Changes to an antibody Fv against a Lysobacter HMA domain-containing protein

The starting design was an antibody Fv that sat against a helix and a neighbouring strand of an HMA domain-containing protein from Lysobacter. All structures and binding outcomes here came from computation, and none was measured.

Target sequence: MGHLPAPAGSPRSHDMLFDIATLKDEAAAGAIAQAILARDPAAQITVQLANRRVKVQGGELSEDDVLQAISAAGHIAVEAPPHSGEGSTCCGGCGG

Starting design: VH: EVQLQQSGPGLVKPSQTLSLTCAISGDSDGNFSGFRNWIRQSPSRGLEWLGRTLYRGYWLNDYAVSVKSRITINPDTSKNQFSLQLNSVTPEDTAVYYCARGIPRYPGGYLYDYFDVWGQGTMVTVSS VL: QAVVTQPASVSGSPGQSITISCTGTSSDDIRDRYVSWYQQHPGKAPKLIIYEDRPRSSGISYRFSGSKSGNTASLTISGLQAEDEANYYCSSYNGGQSFGGGTKVTVL

Computed backbone of the complex, before any changes:
């Protein structure tokens, strides 16, 4: 049993959230998740397709390292506001 | 045989967060061979699927459009449970809430669940 | 918005056969999609009867049969019995799981 949520190293304890406009289907979700996991096997990844959002918990990568992993998978991410919540969509002042 | 047992408060005040938990038992092999779903039922809307979470080497959450901005479904594999959080509730969220196991199928490339095991249901009233 | 529609009620006498329809909307047909059927007695959780259009769930009487032709799925209950009095729901997928509005079966 080599897979655990809390690896032997020094995992990060805070959540990182990323908005990815091109996260449109399960294939994109898989590609993004695998790119992150290849660099940080201890990370716990949650993908919300409807909100086009990825949460990364645990693991050892920084926000910038995760952005680079997502870029290597062919997607562009921006870090989501810390208090936006997983199921919320920010739309303050949107015109359309 | 797999069984689902629900817990959580039955009364929630408007604008607060509804939180429910579904405990999985009878999966002695540790193999919950399905997807984790939440469904609710009210007289005005009937049965309404809220969303699911599934494991693909990562967790994939698929939420109904009607609630996607307010819902969170969290698995807790260490406790063999999964939870529902629904933020900013109103009286329109009053319903019997069910957790259910979905058995996935992929006809023509479309993901489809049928729900072969259901929790006992939790009546949640949102009182103004 | 239901992807599928069902009649509000169907009734029959003991021993007769009844059929409950589940029809896709004009923009969201079910021709290439699986339909499942659920029975719900008052105060109880729904119970799976039919999945993937036709197969019966484990422990379900042979009196229940499912079919689909074109954009309409059907649940047929033969040899109607008092315990069949319940609500029946169909379900299909289109951008999410969706349930029909339910059909109340009354045994006369």
């Amino acid at each position: 049993m080599g897979h655990l949520p809390a690896p032997a190293g020094s995992p990060r304890s805070h959540d990182m959230l990323f908005d990815i406009a091109t996260l449109k289907d399960e294939a994109a979700a898989g590609a993004i998740a695998q790119a992150i996991l290849a660099r940080d096997p201890a990370a716990q990844i949650t993908v919300q397709l409807a909100n086009r959002r990825v949460k990364v918990q645990g693991g050892e990568l920084s926000e910038d390292d995760v952005l680079q992993a997502i870029s290597a998978a062919g997607h562009i991410a921006v870090e989501a506001p810390p208090h936006s919540g997983e199921g919320s969509t920010c739309c303050g002042g949107c015109g359309g | 045989e797999v069984q689902l047992q629900q817990s959580g408060p039955g009364l929630v005040k408007p604008s607060q967060t509804l939180s429910l938990t579904c405990a999985i038992s009878g999966d002695s092999d540790g193999n919950f061979s399905g997807f984790r779903n939440w469904i609710r039922q009210s007289p005005s809307r009937g049965l309404e699927w809220l969303g699911r979470t599934l494991y693909r080497g990562y967790w994939l959450n698929d939420y109904a459009v009607s609630v996607k901005s307010r819902i969170t479904i969290n698995p807790d594999t260490s406790k063999n449970q999964f939870s529902l959080q629904l933020n900013s509730v109103t009286p329109e969220d009053t319903a019997v809430y069910y957790c259910a196991r979905g058995i996935p199928r992929y006809p023509g490339g479309y993901l489809y669940d049928y729900f072969d095991v259901w929790g006992q249901g939790t009546m949640v009233t949102v009182s103004s | 918005q239901a992807v599928v529609t069902q009649p509000a009620s169907v009734s029959g006498s003991p021993g007769q056969s009844i059929t409950i329809s589940c029809t896709g909307t004009s923009s969201d047909d079910i021709r290439d999609r699986y339909v499942s059927w659920y029975q719900q007695h008052p105060g109880k959780a729904p119970k799976l009867i039919i999945y993937e259009d036709r197969p019966r769930s484990s422990g379900i009487s042979y009196r229940f049969s499912g079919s689909k032709s074109g954009n309409t799925a059907s649940l047929t209950i033969s040899g109607l019995q008092a315990e069949d009095e319940a609500n029946y729901y169909c379900s299909s997928y289109n951008g999410g799981q969706s349930f029909g509005g339910g059909t109340k079966v009354t045994v006369l």

Heavy-chain residues carry the prefix H:, light-chain residues L:, and target residues none. Numbering runs sequentially along each chain and follows no antibody scheme.

CDR-H2 made the centre of the interface. The backbone of H:W59 hydrogen-bonded to that of I45 and V47, and the backbone of H:N61 to that of V47 and L49, as paired strands do. H:Y58 lay between helix and strand, against A29, G30, A33, I45 and V47, and hydrogen-bonded to the G30 backbone. H:L60 rested on E26, V47 and L49, while H:R56 formed a salt bridge with E26. Heavy-chain framework residues reached Q48, A50, N51, E86 and G87. Each mutant was compared with the best design up to that point, called the template.

1. Under H:Y58T with H:N61L, interaction with the target was predicted to be strongly disfavoured. The mutant had no reliable pose, so its contacts could not be read. Threonine is probably too short to span helix and strand as H:Y58 did, and leucine replaced the polar amide of H:N61, which lay against Q48. Either change could have been responsible.

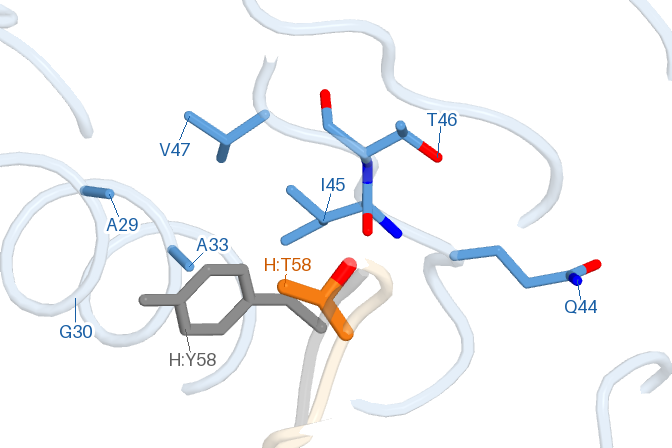
H:Y58T overlaid on the template's pose near A29, G30, A33, I45 and V47, with the old side chain gray, the new one orange and target residues blue. Each close-up shows one of several predicted models, with close polar atoms joined by dashes; the text counts only contacts that most of the models share.

2. Under H:F35T, computed affinity went up. Neither the phenylalanine nor the smaller, polar threonine at this CDR-H1 position touched the target consistently, so the contacts did not explain the gain. This mutant became the template.

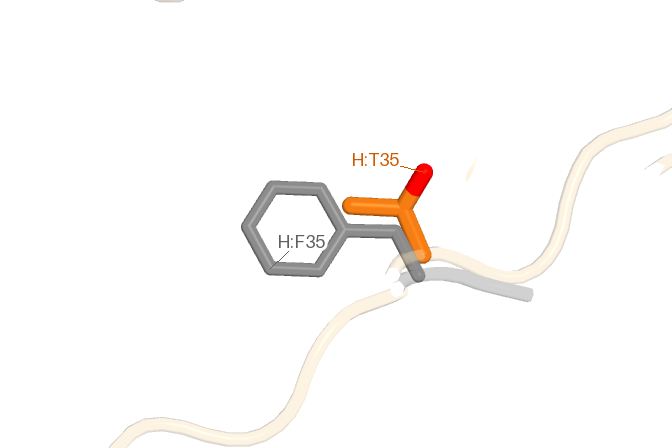
H:F35T, with no target residue close enough to draw.

3. Following H:Y58F and H:L60I, the binder was expected to bind much less tightly. Phenylalanine kept the ring's contacts but, lacking a hydroxyl, lost the hydrogen bond to G30. Isoleucine, which branches closer to the backbone than leucine, still met E26 and L49 but no longer V47. Both losses were plausible causes, and the pair was dropped.

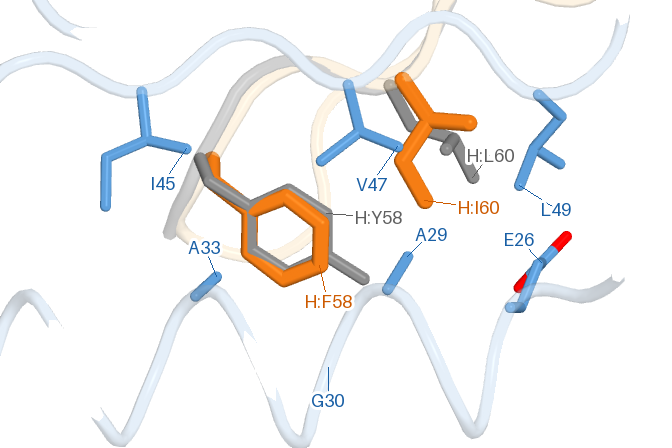
H:Y58F and H:L60I with E26, A29, G30, A33, I45, V47 and L49.

4. The modelled effect of H:Y58R with H:L111Y was severely detrimental. No dependable pose emerged. Arginine would bring a flexible, charged chain to the largely nonpolar patch that the H:Y58 ring had covered. In CDR-H3, H:L111 had only grazed E26, and tyrosine added bulk there. This mutant could not separate the two effects.

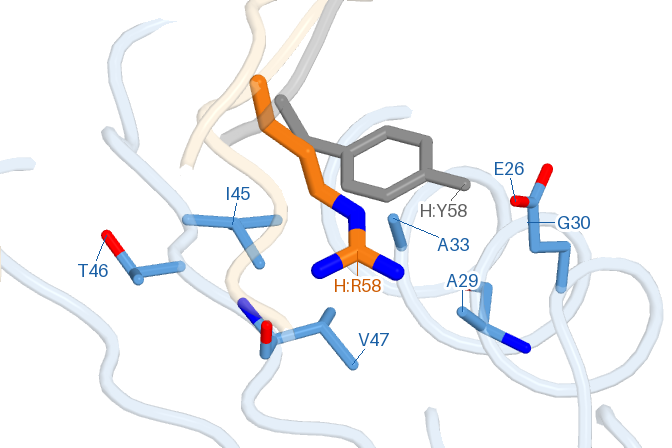
H:Y58R overlaid on the template's pose near E26, A29, G30, A33, I45 and V47.

5. Under H:D29V with L:G96E, interaction was predicted to be favoured. The first change removed a negative charge from CDR-H1, and the second added one to CDR-L3. Neither position made a lasting target contact before or after, leaving the gain unexplained. Both changes joined H:F35T in the template.

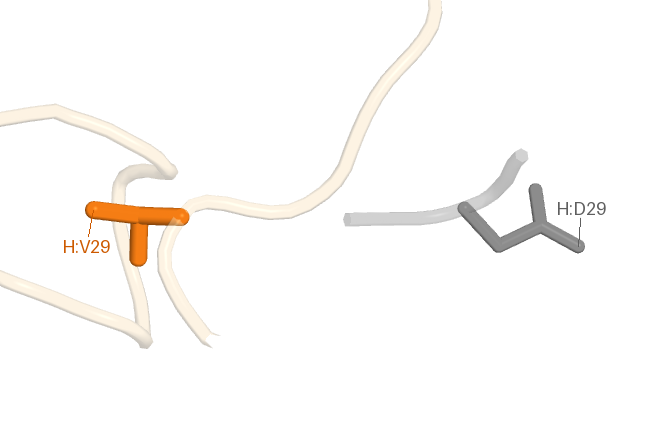
H:D29V, with the previous binder overlaid on the mutant's pose and no target residue in range.

6. Under H:Y58R alone, predicted affinity fell sharply. Again the binder found no trustworthy pose, so this change was damaging even without H:L111Y. Arginine is long and can donate hydrogen bonds, but apparently could not stand in for a flat ring against A29, G30, A33, I45 and V47.

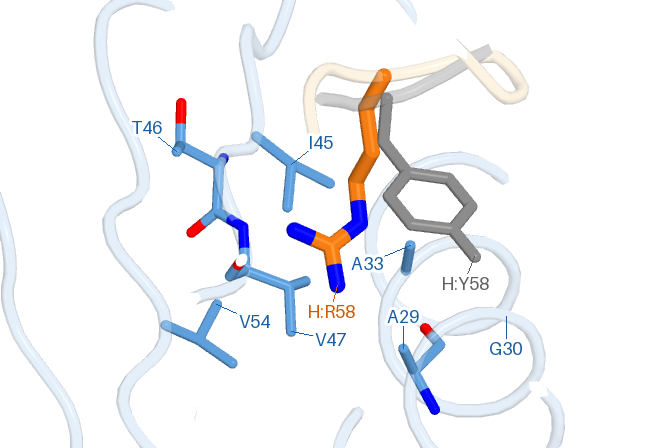
H:Y58R overlaid on the template's pose near A29, G30, A33, I45, V47 and V54.

7. Following H:L60F and H:L111T, the binder was expected to bind less tightly. Phenylalanine kept the leucine's contacts with E26, V47 and L49 and added A29. Threonine turned a glancing touch on E26 into a hydrogen bond, and the H:S69 backbone gained one to the S88 backbone. These additions did not account for the decline. The ring may have fitted less comfortably than leucine, but neither change was tested alone, and neither was kept.

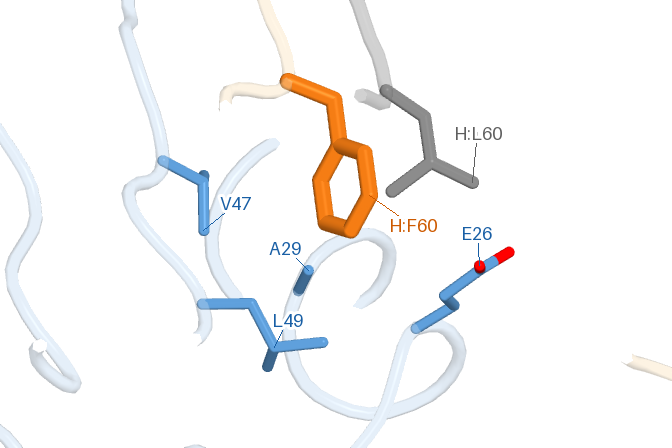
H:L60F with E26, A29, V47 and L49.

8. The computed effect of H:F32S with L:I30L was favourable. These positions, in CDR-H1 and CDR-L1, had no stable contact with the target in either form. Elsewhere, the framework residue H:D62 came to rest against L49. That suggested a small indirect adjustment, which could not be assigned to either change. The template took on both.

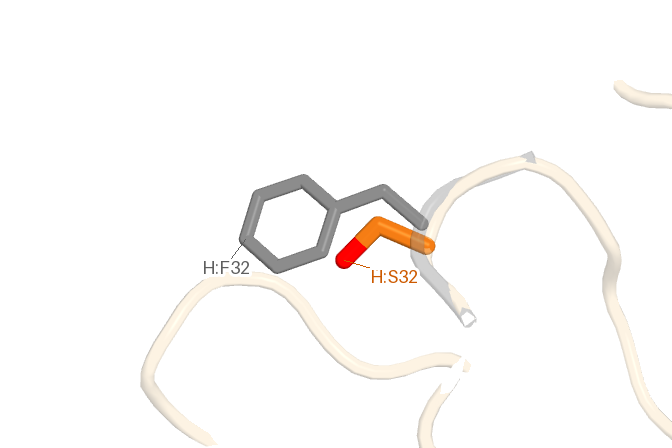
H:F32S, with the previous binder overlaid on the mutant's pose and no target residue in range.

9. Under H:G57S with H:L60I, interaction was predicted to be heavily disfavoured. Glycine had brushed L37, and serine brushed Q34 as well. Isoleucine again failed to reach V47. Beyond the changed positions, H:R56 lost its salt bridge to E26, H:Y58 lost V47 and H:D62 lost L49. The loop seemed to have shifted, whether from giving up glycine's backbone freedom or from the altered branching at H:60.

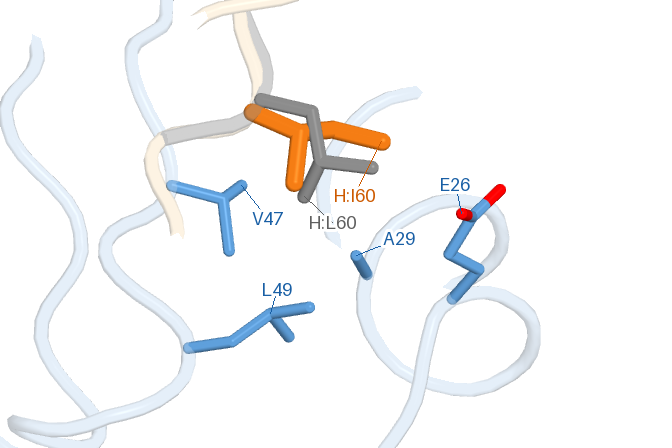
H:L60I with E26, A29, V47 and L49.

10. Under H:Y58N, modelled affinity dropped steeply. No convincing pose remained. Asparagine can form hydrogen bonds, but it is short and polar, and probably could neither cover the patch between helix and strand nor reach G30 as tyrosine had.

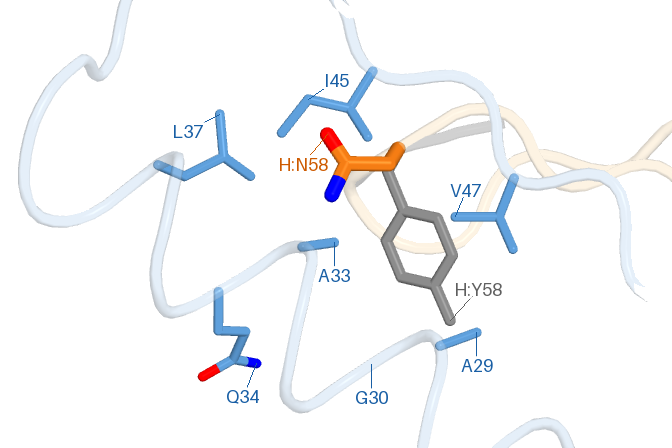
H:Y58N overlaid on the template's pose near A29, G30, A33, L37, I45 and V47.

11. Following H:R56S, the binder was expected to hold the target less tightly. Serine, short and uncharged, made no regular target contact, so the salt bridge to E26 disappeared. H:D62 also left L49. The charge pair appeared to contribute, although the binder could still dock without it. The template kept its arginine.

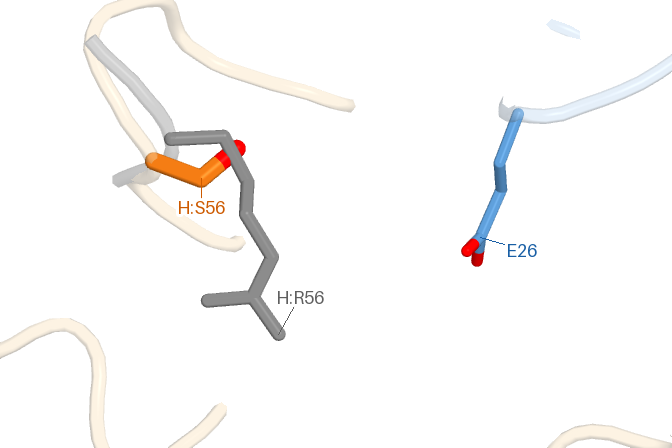
H:R56S with E26.

12. The predicted effect of H:Y58F with H:N61T was detrimental. Phenylalanine again preserved the ring's contacts and gave up the hydrogen bond to G30. Threonine maintained the backbone bonds to V47 and L49, and H:W59 gained a contact with Q44. The missing hydroxyl was the most visible loss and was shared with mutant 3, though a cost from threonine could not be excluded.

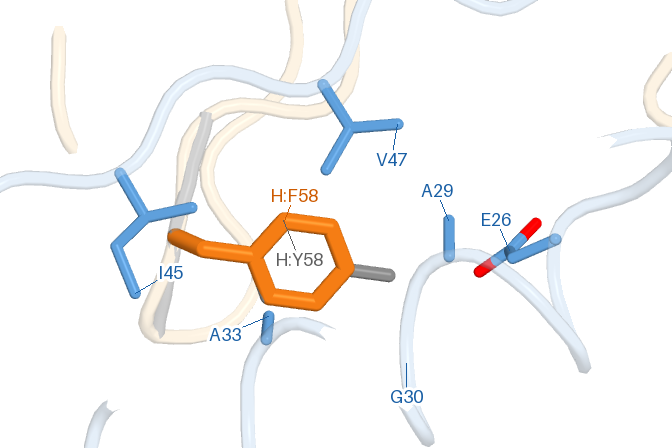
H:Y58F with E26, A29, G30, A33, I45 and V47.

13. Under L:D29I, interaction was predicted to be essentially unaffected. Neither the acidic nor the hydrophobic side chain at this CDR-L1 position engaged the target steadily. H:D62 lost L49 here too, which suggested that this contact mattered little. The change was not kept.

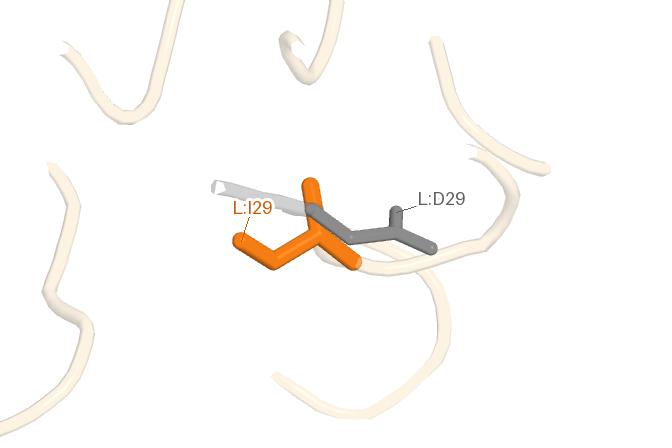
L:D29I, with no target residue close enough to draw.

14. Under H:L60Y with H:Y106N, computed affinity went far down. The mutant had no well-defined pose. In the template, H:Y106 of CDR-H3 lay against E26 and hydrogen-bonded to it, a reach that asparagine would be unlikely to match. Tyrosine at H:60 also put a larger, hydroxyl-bearing ring where leucine had met V47 and L49. Either could have unsettled the region around E26.

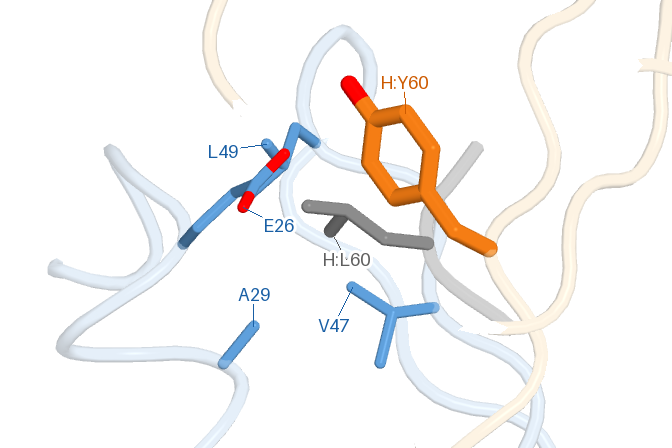
H:L60Y with E26, A29, V47 and L49.

15. Following H:Y58L and H:Y106S, the binder was expected to bind far less tightly. Its placement on the target became uncertain. Leucine kept H:58 hydrophobic but offered neither a flat ring nor a hydroxyl for G30. Serine kept a hydroxyl at H:106, but probably on too short a side chain to reach E26. The cost could not be divided between the two tyrosines.

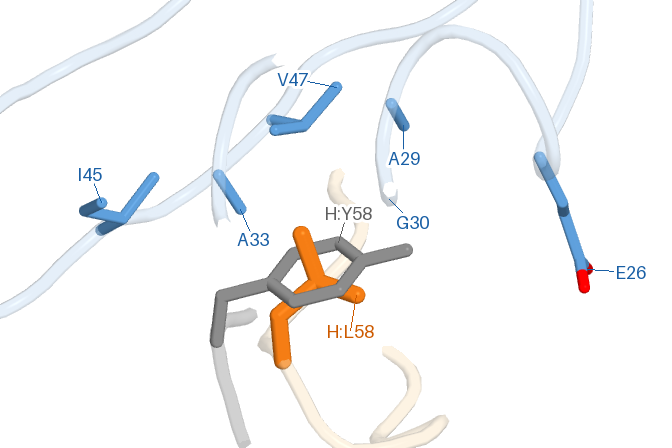
H:Y58L with E26, A29, G30, A33, I45 and V47.

16. The modelled effect of L:P55K was neutral. The change replaced a rigid proline in CDR-L2 with a flexible, positive lysine, but neither had a persistent target contact. The template stayed as it was.

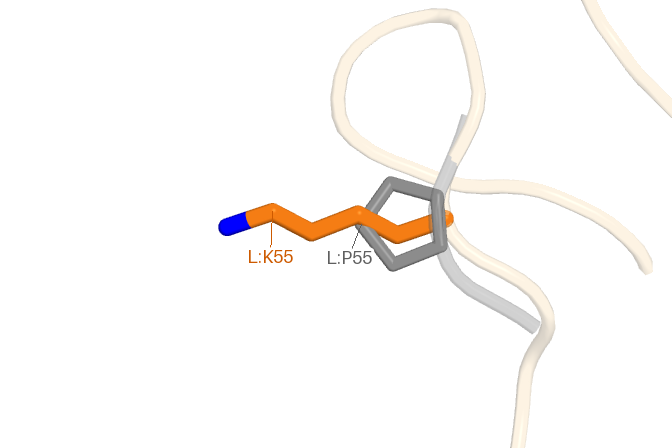
L:P55K, with no target residue close enough to draw.

17. Under H:L60E, interaction was predicted to be greatly disfavoured. No credible pose was found. Leucine had covered the nonpolar V47 and L49 right beside E26. Glutamate there would probably both bury a charge and repel E26.

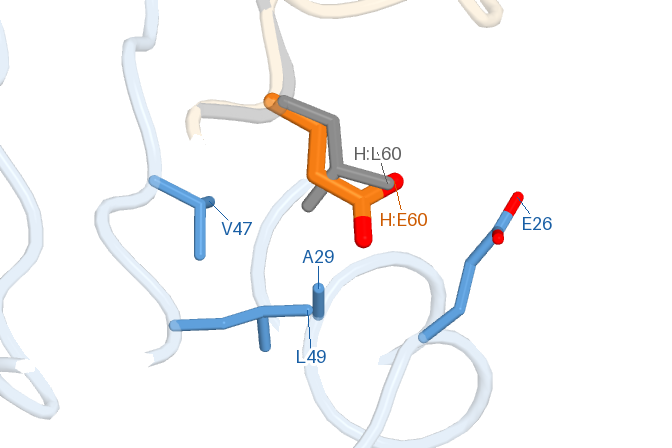
H:L60E overlaid on the template's pose near E26, A29, V47 and L49.

18. Under H:N61Q, predicted affinity went down. Glutamine kept the backbone bonds to V47 and L49, and its longer side chain touched T46 and Q48 and hydrogen-bonded to Q48. H:D62 lost L49, but that had seemed harmless in mutant 13. The contacts therefore did not explain the decline, and the template kept asparagine.

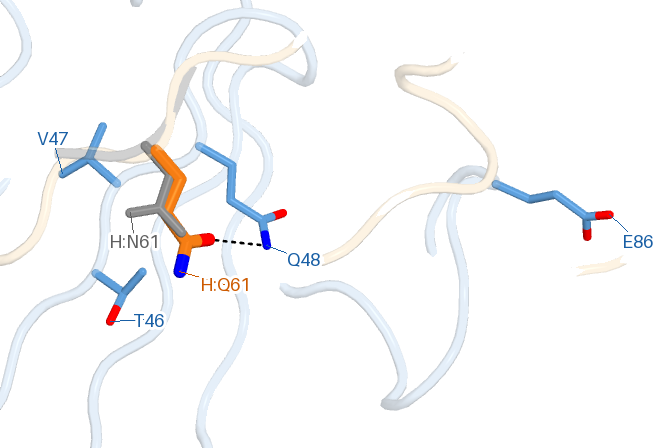
H:N61Q with T46, V47, Q48 and E86.

The best design overall was mutant 8, carrying H:D29V, H:F32S, H:F35T, L:I30L and L:G96E. It was predicted to bind far better than the start, with a confidently modelled interface.

Final design: VH: EVQLQQSGPGLVKPSQTLSLTCAISGDSVGNSSGTRNWIRQSPSRGLEWLGRTLYRGYWLNDYAVSVKSRITINPDTSKNQFSLQLNSVTPEDTAVYYCARGIPRYPGGYLYDYFDVWGQGTMVTVSS VL: QAVVTQPASVSGSPGQSITISCTGTSSDDLRDRYVSWYQQHPGKAPKLIIYEDRPRSSGISYRFSGSKSGNTASLTISGLQAEDEANYYCSSYNGEQSFGGGTKVTVL

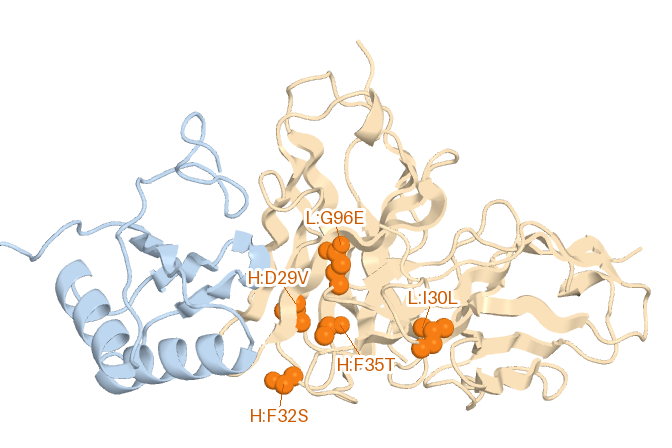
The whole final complex, with the target pale blue, the binder pale orange and side chains that differ from the start as orange spheres.

None of the retained changes touched the target steadily. They may have acted by shaping or positioning the binding loops, and only H:F35T was tested alone.

For this target, the predictions favoured a CDR-H2 whose backbone paired with I45, V47 and L49 through H:W59 and H:N61. They favoured tyrosine at H:58, with its ring between helix and strand and its hydrogen bond to G30, and leucine at H:60, covering V47 and L49. E26 was best served by the positive charge of H:R56 and possibly by the ring and hydroxyl of H:Y106, which was never changed alone. Asparagine was preferred at H:61. Framework contacts from H:Y63, H:K68, H:I71 and H:T72 to Q48, A50, N51, E86 and G87 completed the site, but those positions were never varied.

The clearest things to avoid were arginine or asparagine at H:58, an acid at H:60, and loss of the charge at H:56. Other replacements at H:58 and H:60 also fared worse in the predictions, though always alongside a second change. Extra contacts, as with H:N61Q, were no guarantee of better predicted binding.